# Fitting a minibinder to a mosquito lipid-recognition protein

How can a small helical protein grip a surface where aromatic rings, prolines and methionines lie among charged side chains and backbone groups, many of them on loops? That is the problem posed by this site on the MD-2-related lipid-recognition domain-containing protein of the Culex pipiens complex.

Target: MDSKQATLYLLLATTFASVAAVQMMMDQFKECTSNGVLECNLRVRKINRTTAALYGNVTLLVDLGSNFVTGFNVFHSAKGNNQYNLYPMKIPALDTCTFSNSFWKDYYPYIVPYVPEIEKPGVCPIAAKLLHFNDLVLDGAMFPPYVPPGLWKMVWKGTENGTDKFFVIEVVFKVFPNGFFGKT

Starting minibinder, 71 residues: MSEEIKKLKEIKAALEKQLAEEKKKGGNLSQFKLEFFAAIVEKAMEGDIEDIDKMIEALEKELKELEEKKQ

Predicted structure:
């Protein structure tokens, strides 16, 4: 056996075993579109090389009650381009009150330190108010321990039964190869 | 059936059990996180994940930690 071949195999094995953490960083605030429900003035800024924050404000113009139905979709662009594929998440459309008393329970503790006006889980209707986003940074504990690299688009929609009122919120995240965002 | 697919099916079954338990008690794990986790496993079973070995390693570690916290 050639010593160069053994050395190359060891280098390949150690290189392959060397794993850089998958890094997820908020890339941009893509869209906040609404007819009569909310107004957004949100931006993304880098706090440091590995951390991005969402800042600004959101004005909720109306109370959100059980007559609003919300939907949530997640899309992935593995190539990091505009070709997004819907991810097969089994999250049903929920009215606002059911959402507040279910999914929201797990995420409220991660959000309220940065958005103090955000409503507590189980409080419905969600009263109209001004929300301040004080450099919201997403915690890695909110996400699976592995997320495929690329661009991720999260689309949150809400519509009011019997009216033309709606909102659409769209946020794009970048997940880097062998890097991850938040606590380890 | 490949060893990888068999492993993914076991992981998926464990995740579905954990999701049902978390829904029942409103527990320590996010329902969104578990649904996202399950969706990633489905994509891996379809062959749509390039780093399947890294994914399996991360999932096994998470499941082990969840089992240790059940006590």
């Amino acid at each position: 056996m050639d010593s160069k071949q053994a050395t190359l195999y060891l280098l390949l094995a150690t290189t392959f075993a060397s794993v850089a953490a998958v890094q997820m960083m908020m890339d941009q605030f893509k869209e906040c579109t609404s007819n009569g429900v909310l107004e957004c003035n949100l931006r993304v800024r880098k706090i440091n090389r590995t951390t991005a924050a969402l800042y600004g404000n959101v004005t909720l113009l109306v109370d959100l009650g059980s007559n609003f139905v919300t939907g949530f979709n997640v899309f992935h662009s593995a190539k990091g381009n505009n070709q997004y594929n819907l991810y097969p998440m089994k999250i049903p459309a929920l009215d606002t009150c059911t959402f507040s008393n279910s999914f929201w329970k797990d995420y409220y503790p991660y959000i309220v330190p940065y958005v103090p006006e955000i409503e507590k889980p189980g409080v419905c209707p969600i009263a109209a108010k001004l929300l301040h986003f004080n450099d919201l940074v997403l915690d890695g504990a909110m996400f699976p321990p592995y997320v495929p690299p690329g661009l991720w688009k999260m689309v949150w929609k809400g519509t009011e039964n019997g009216t033309d009122k709606f909102f659409v919120i769209e946020v794009v995240f970048k997940v880097f190869p062998n890097g991850f965002f938040g606590k380890t | 059936m490949s060893e990888e697919i068999k492993k993914l099916k076991e992981i998926k079954a464990a995740l579905e059990k954990q999701l049902a338990e978390e829904k029942k008690k409103g527990g320590n794990l996010s329902q969104f996180k578990l649904e996202f986790f399950a969706a990633i496993v489905e994509k891996a079973m379809e062959g749509d994940i390039e780093d399947i070995d890294k994914m399996i390693e991360a999932l096994e570690k998470e499941l082990k930690e969840l089992e240790e916290k059940k006590q």

All structures and binding outcomes here are computed, with no measurements behind them. Each mutant is ranked against the baseline, the best design so far, from which it is made. Mutations always refer to the binder.

## F36D+E42K

Problem: True or false: with F36D+E42K, the binder is predicted to bind less well than the starting design.

Solution: True, far less well, and the start remains the baseline. In binder helix 2, Phe36 rests against target Tyr87, Met89, Pro144 and Trp152, while Glu42 only grazes target Pro88 and Lys90. The mutant cannot be placed reliably. A charge among nonpolar groups is the likely cause, although the two mutations are not separated.

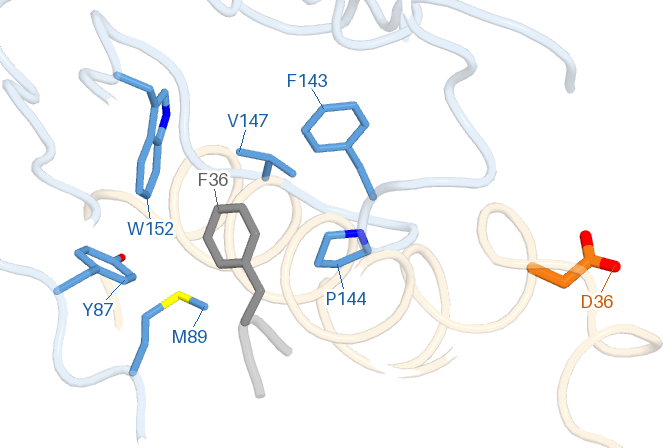
F36D laid onto the earlier pose near target Tyr87, Met89, Pro144 and Trp152, with the old side chain gray, the new orange and target residues blue. Each close-up shows one of several predicted models, with close polar atoms joined by dashes; only those that persist from model to model count as bonds in the text.

## N28G

Problem: Is N28G a predicted improvement over the baseline for binding the target?

Solution: Yes, and it is carried forward. The binder's loop residue Asn28 has no lasting contact, whereas glycine brushes target Ser102, Phe103 and Asp106. Binder Phe32 leaves target Ile91. Glycine's flexibility may help the loop settle beside the target helix.

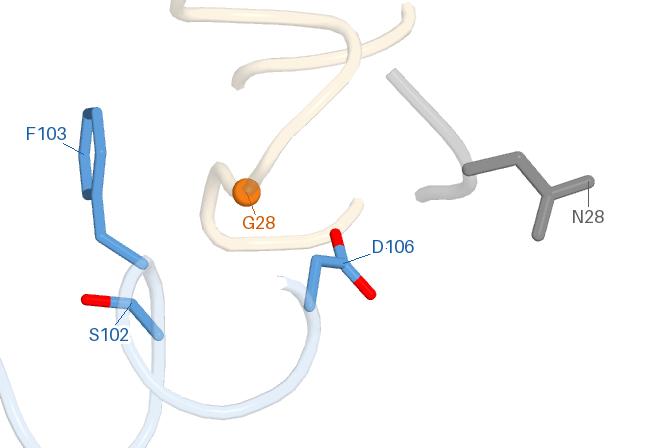
N28G near target Ser102, Phe103 and Asp106, with the old binder laid onto the new pose.

## D51V

Problem: Can D51V out-bind the baseline?

Solution: No, it is predicted to fall short. Valine in this binder loop presses on target Tyr146, which aspartate only skims. Binder Lys54 also gains that ring, but binder Phe36 loses target Tyr87. Closer packing here may disturb the fit elsewhere.

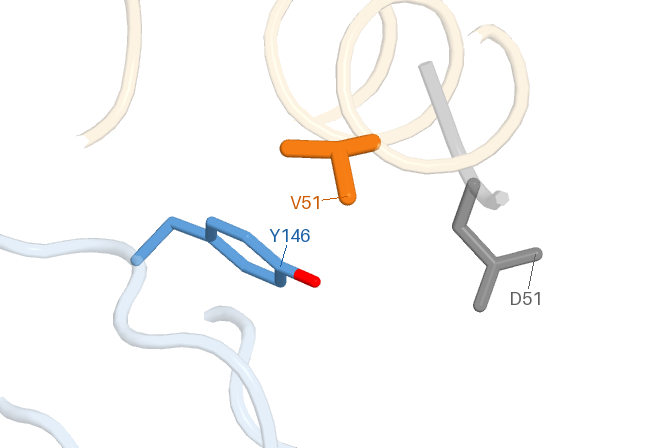
D51V near target Tyr146, with the old binder laid onto the new pose.

## K61A

Problem: True or false: K61A weakens predicted binding relative to the baseline.

Solution: False; it is expected to bind about as well, and the baseline stands. Neither lysine nor alanine at this helix 3 position engages the target consistently, which probably explains the tie.

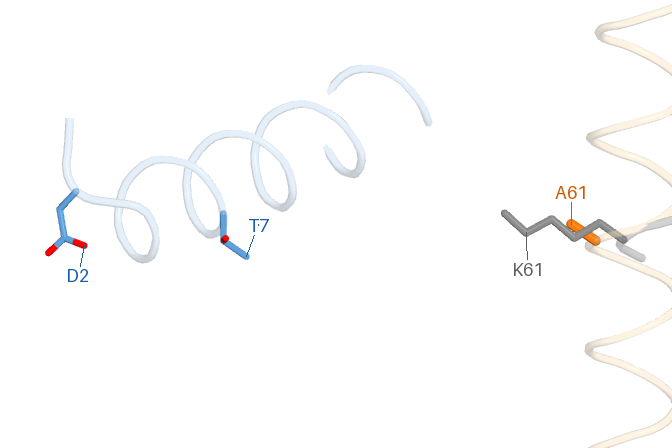
K61A, shown with target Asp2 and Thr7.

## F36T

Problem: Does F36T improve on the baseline?

Solution: No, predicted binding takes a step backward. Threonine keeps target Met89 and Pro144 but gives up Tyr87, Val147 and Trp152, while binder Phe32 regains target Ile91. A small polar side chain apparently cannot fill the ring's space, in keeping with the aspartate mutant.

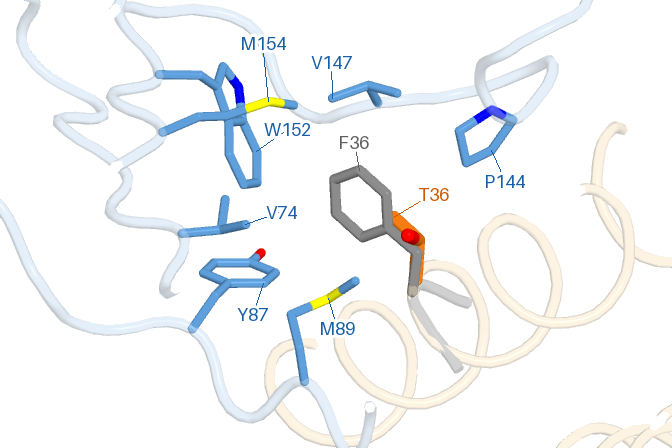
F36T among target Tyr87, Met89, Pro144, Val147 and Trp152.

## E62Y

Problem: Can E62Y out-bind the baseline?

Solution: Yes, by a large predicted margin, making it the new baseline. Glu62 in binder helix 3 lies against target Pro145, which tyrosine only grazes in this model. Binder Lys33 gains a hydrogen bond to the backbone of target Ala141, and binder Lys54 meets target Tyr146, while binder Leu29 leaves target Tyr110. The benefit may be indirect, since the tyrosine's own contact does not explain it.

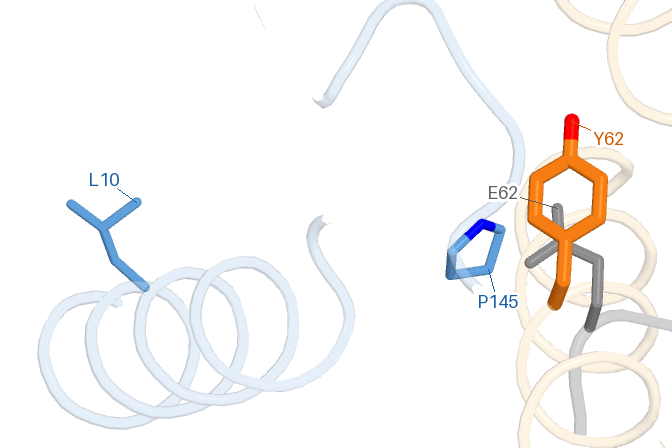
E62Y, shown with target Leu10 and Pro145.

## K54M

Problem: True or false: with K54M, predicted binding no longer matches the baseline.

Solution: False; the two are about level, and lysine stays. From helix 3, methionine keeps target Tyr146 and adds Asn178, while binder Phe32 loses target Tyr107. Either long side chain seems able to lie along the Tyr146 ring.

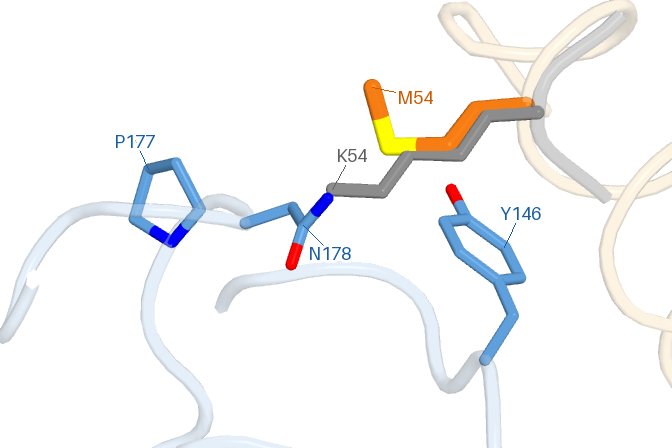
K54M near target Tyr146, Pro177 and Asn178.

## D51Y

Problem: Is D51Y an improvement over the baseline?

Solution: No, it is a large step backward in predicted binding. In this baseline, binder Asp51 already rests on target Tyr146. Tyrosine adds target Pro149, but binder Phe37 and Ile40 both lose Tyr146, and binder Phe36 loses target Tyr87. As with valine, a more hydrophobic residue in this loop appears to gain contact at the expense of helix 2.

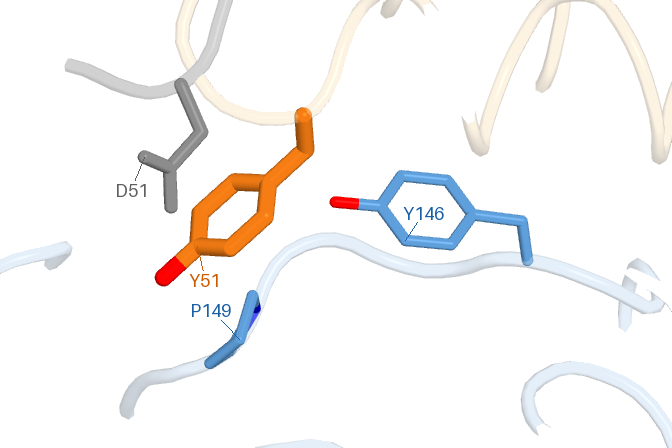
D51Y beside target Tyr146 and Pro149.

## Q31G

Problem: Can Q31G bind more tightly than the baseline?

Solution: No, its computed binding falls short. Gln31 in binder helix 2 leans on target Phe103, whereas glycine holds no contact, and binder Glu35 also loses target Ile91. Removing the side chain probably costs packing, and glycine may loosen the helix too.

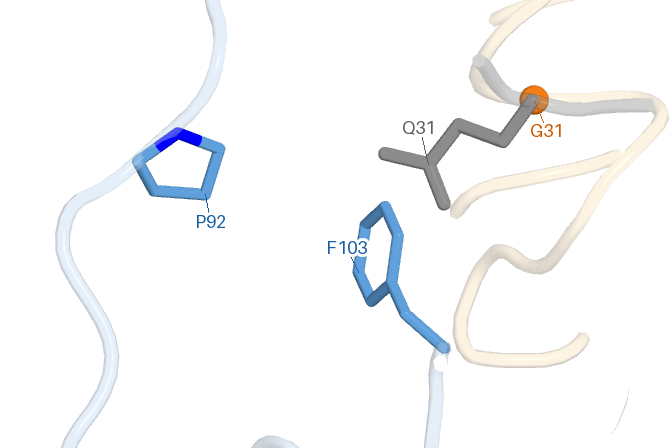
Q31G near target Pro92 and Phe103.

## E42D

Problem: True or false: E42D is expected to bind less well than the baseline.

Solution: False; it does about as well, and glutamate stays. Binder Glu42 only brushes target Pro88, and the shorter aspartate has no stable contact. Binder Phe32 also loses target Tyr107. This helix 2 position appears peripheral.

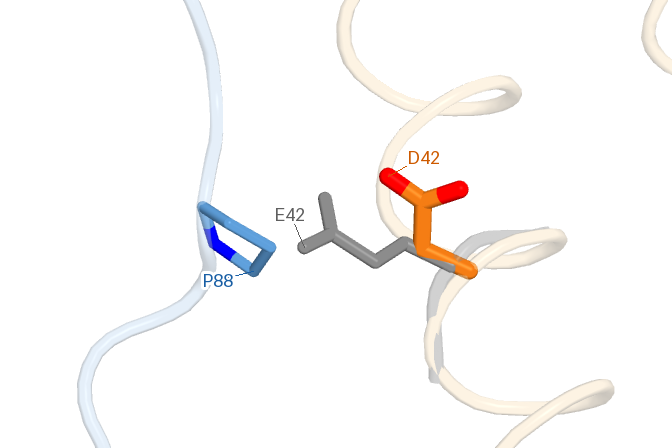
E42D near target Pro88.

## F37S+M55L

Problem: Is F37S+M55L a predicted improvement over the baseline?

Solution: Yes, and both mutations are carried forward. Phe37 in binder helix 2 covers target Pro144, Pro145 and Tyr146, while serine merely skims the prolines. In helix 3, Leu55 keeps methionine's contact with Tyr146. Binder Leu29 gains target Tyr110 and binder Leu59 gains Pro145, though binder Phe32 and Phe36 lose target Tyr107 and Val147, respectively. Less bulk may let the helices settle differently, but neither mutation can be credited alone.

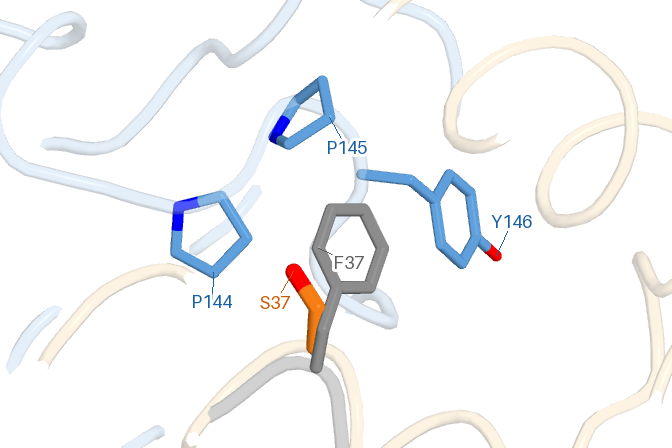
F37S beside target Pro144, Pro145 and Tyr146.

## I49A+L55A

Problem: Can I49A+L55A out-bind the baseline?

Solution: No, it is modelled as weaker. Shortening the binder's loop residue Ile49 removes its contact with target Pro148, although Ala55 still meets target Tyr146. Binder Lys33 gains target Pro144, but binder Phe36 loses target Tyr87, and binder Ala58 and Leu59 leave target Pro145. Together, the truncations seem to remove support for both helices.

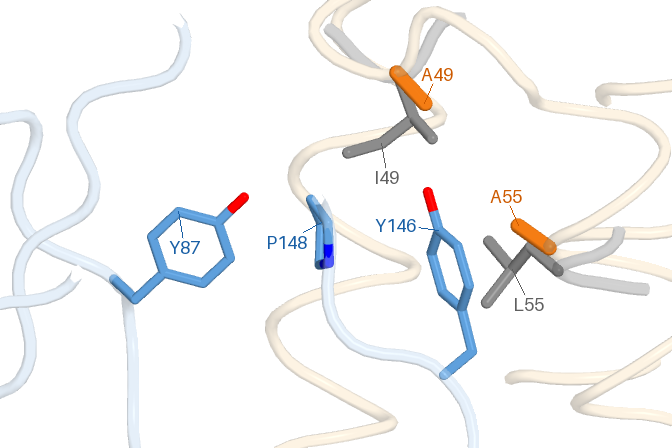
I49A+L55A near target Tyr87, Tyr146 and Pro148.

## E35L

Problem: True or false: E35L lowers predicted affinity relative to the baseline.

Solution: False; it is about the same, so the baseline holds. Leucine in helix 2 keeps glutamate's contact with target Lys90 and adds Ile91. Binder Gly28 gains a backbone hydrogen bond to target Asp106 and binder Phe32 regains target Tyr107, but binder Ile40 loses target Tyr146. The gains and the loss may cancel.

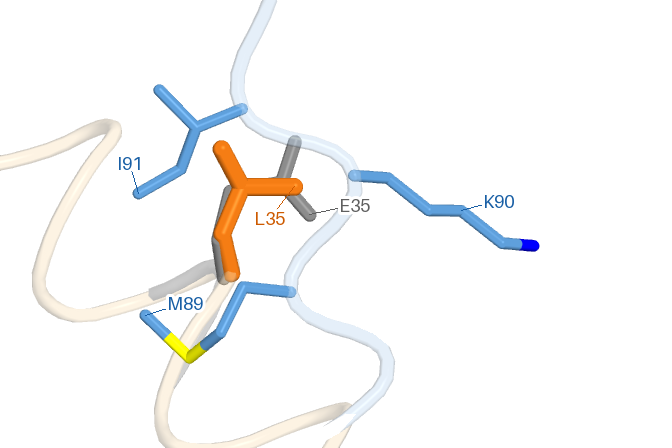
E35L beside target Met89, Lys90 and Ile91.

## I40Q

Problem: Does I40Q improve on the baseline?

Solution: No, predicted binding is far worse. Ile40 in binder helix 2 sits among target Tyr87, Tyr146 and Pro148. With glutamine, no dependable arrangement of the complex emerges. Its amide would probably have to shed water without finding good hydrogen-bond partners among these rings.

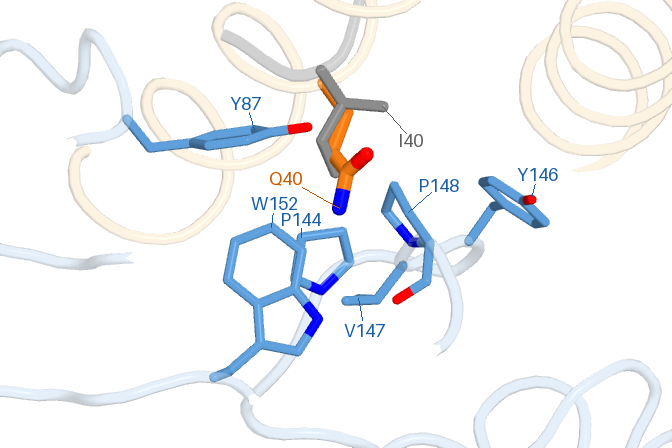
I40Q laid onto the earlier pose, near target Tyr87, Tyr146, Pro148 and Trp152.

## A39V

Problem: Can A39V out-bind the baseline?

Solution: No, the prediction is a tie, and alanine stays. Both side chains reach from helix 2 to target Tyr87 and Pro88. There seems to be room for valine, but it finds no new partner.

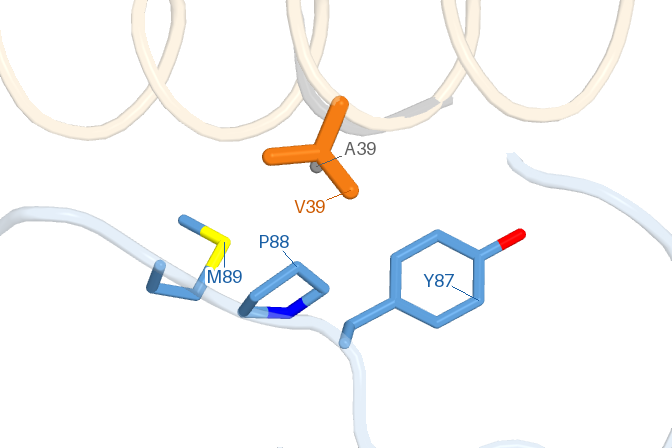
A39V beside target Tyr87, Pro88 and Met89.

## L29V+L55F

Problem: True or false: with L29V+L55F, predicted binding drops below the baseline.

Solution: True, it drops. Leu29 in binder helix 2 contacts target Asp106, Tyr107, Tyr110 and Met142 and makes a backbone hydrogen bond to Asp106; valine only grazes Asp106. Binder Phe55, like leucine, meets target Tyr146. Binder Ser30 and Gln31 take up Asp106, through packing and a backbone hydrogen bond respectively, and binder Phe32 regains Tyr107. Losing leucine's reach at position 29 is a plausible cause, though the bulkier Phe55 may contribute.

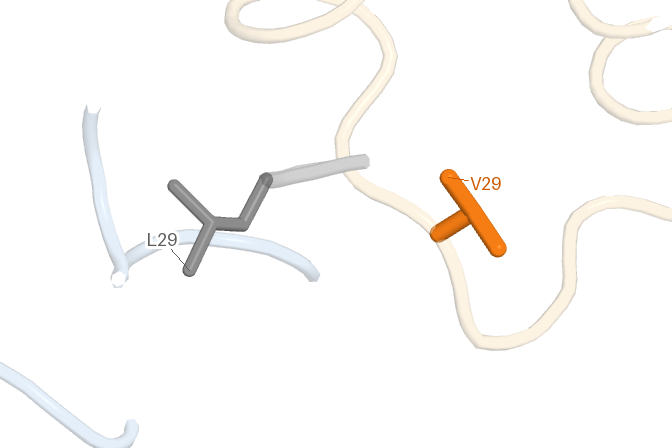
L29V, with the old binder laid onto the new pose and no target residue near enough to draw.

## G28Y+S37M

Problem: Is G28Y+S37M an improvement over the baseline?

Solution: No, predicted binding is on par, and neither mutation is kept. Where glycine brushes the target, binder Tyr28 lies against target Ser102, Phe103 and Asp106, with a backbone hydrogen bond to Asp106. Binder Met37 meets target Pro144 and Pro145 more fully than serine does, and binder Phe32 regains target Tyr107. However, binder Gln31 loses Phe103 and binder Ile40 loses target Tyr146, which may offset the gains.

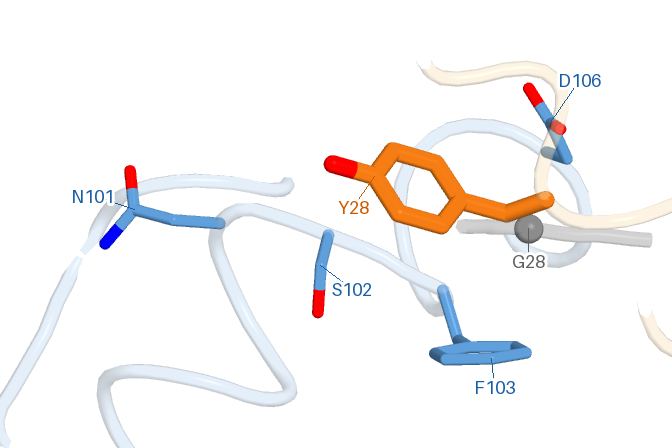
G28Y near target Asn101, Ser102, Phe103 and Asp106.

## N28G+F37S+M55L+E62Y

The best design in the series carries these four mutations and is predicted to bind far better than the start, with a confidently modelled interface.

Final sequence: MSEEIKKLKEIKAALEKQLAEEKKKGGGLSQFKLEFSAAIVEKAMEGDIEDIDKLIEALEKYLKELEEKKQ

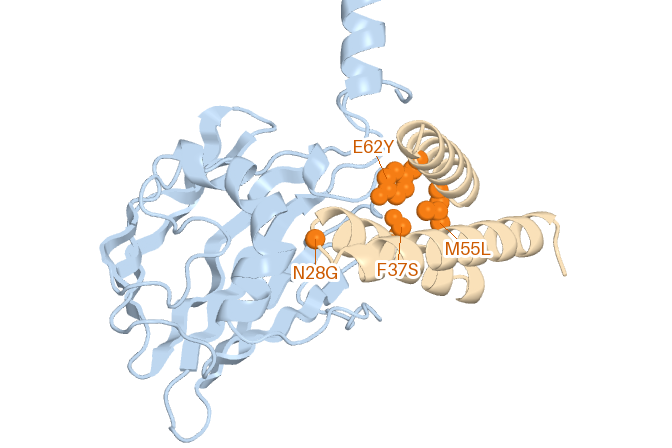
The final complex, with the target pale blue, the binder pale orange and the side chains that differ from the start as orange spheres.

## What does this target want from a binder?

The predictions favor a nonpolar face on binder helix 2. At its center are an aromatic ring at position 36, against target Tyr87, Met89, Pro144 and Trp152, and a hydrophobic side chain such as isoleucine at 40, against target Tyr87, Tyr146 and Pro148. Every mutant modelled as losing the contact between position 36 and Tyr87 ranks below its baseline.

Around that center, they favor binder Gln31 against target Phe103, glycine over asparagine at 28, and tyrosine at 62, which rests on target Pro145 in the final model. Paired mutations give less direct support to binder Leu29, Ile49 and the combination of Ser37 with Leu55. Binder Phe32 and Lys33 also sit in the interface, but are never varied.

The predictions argue against polar replacements at 36 or 40, glycine at 31, and valine or tyrosine in place of binder Asp51. The substitutions tried alone at 35, 39, 42, 54 and 61 change little. Added contact at the rim is no guarantee of better predicted binding, especially when binder Phe36 or Ile40 loses a target tyrosine in exchange.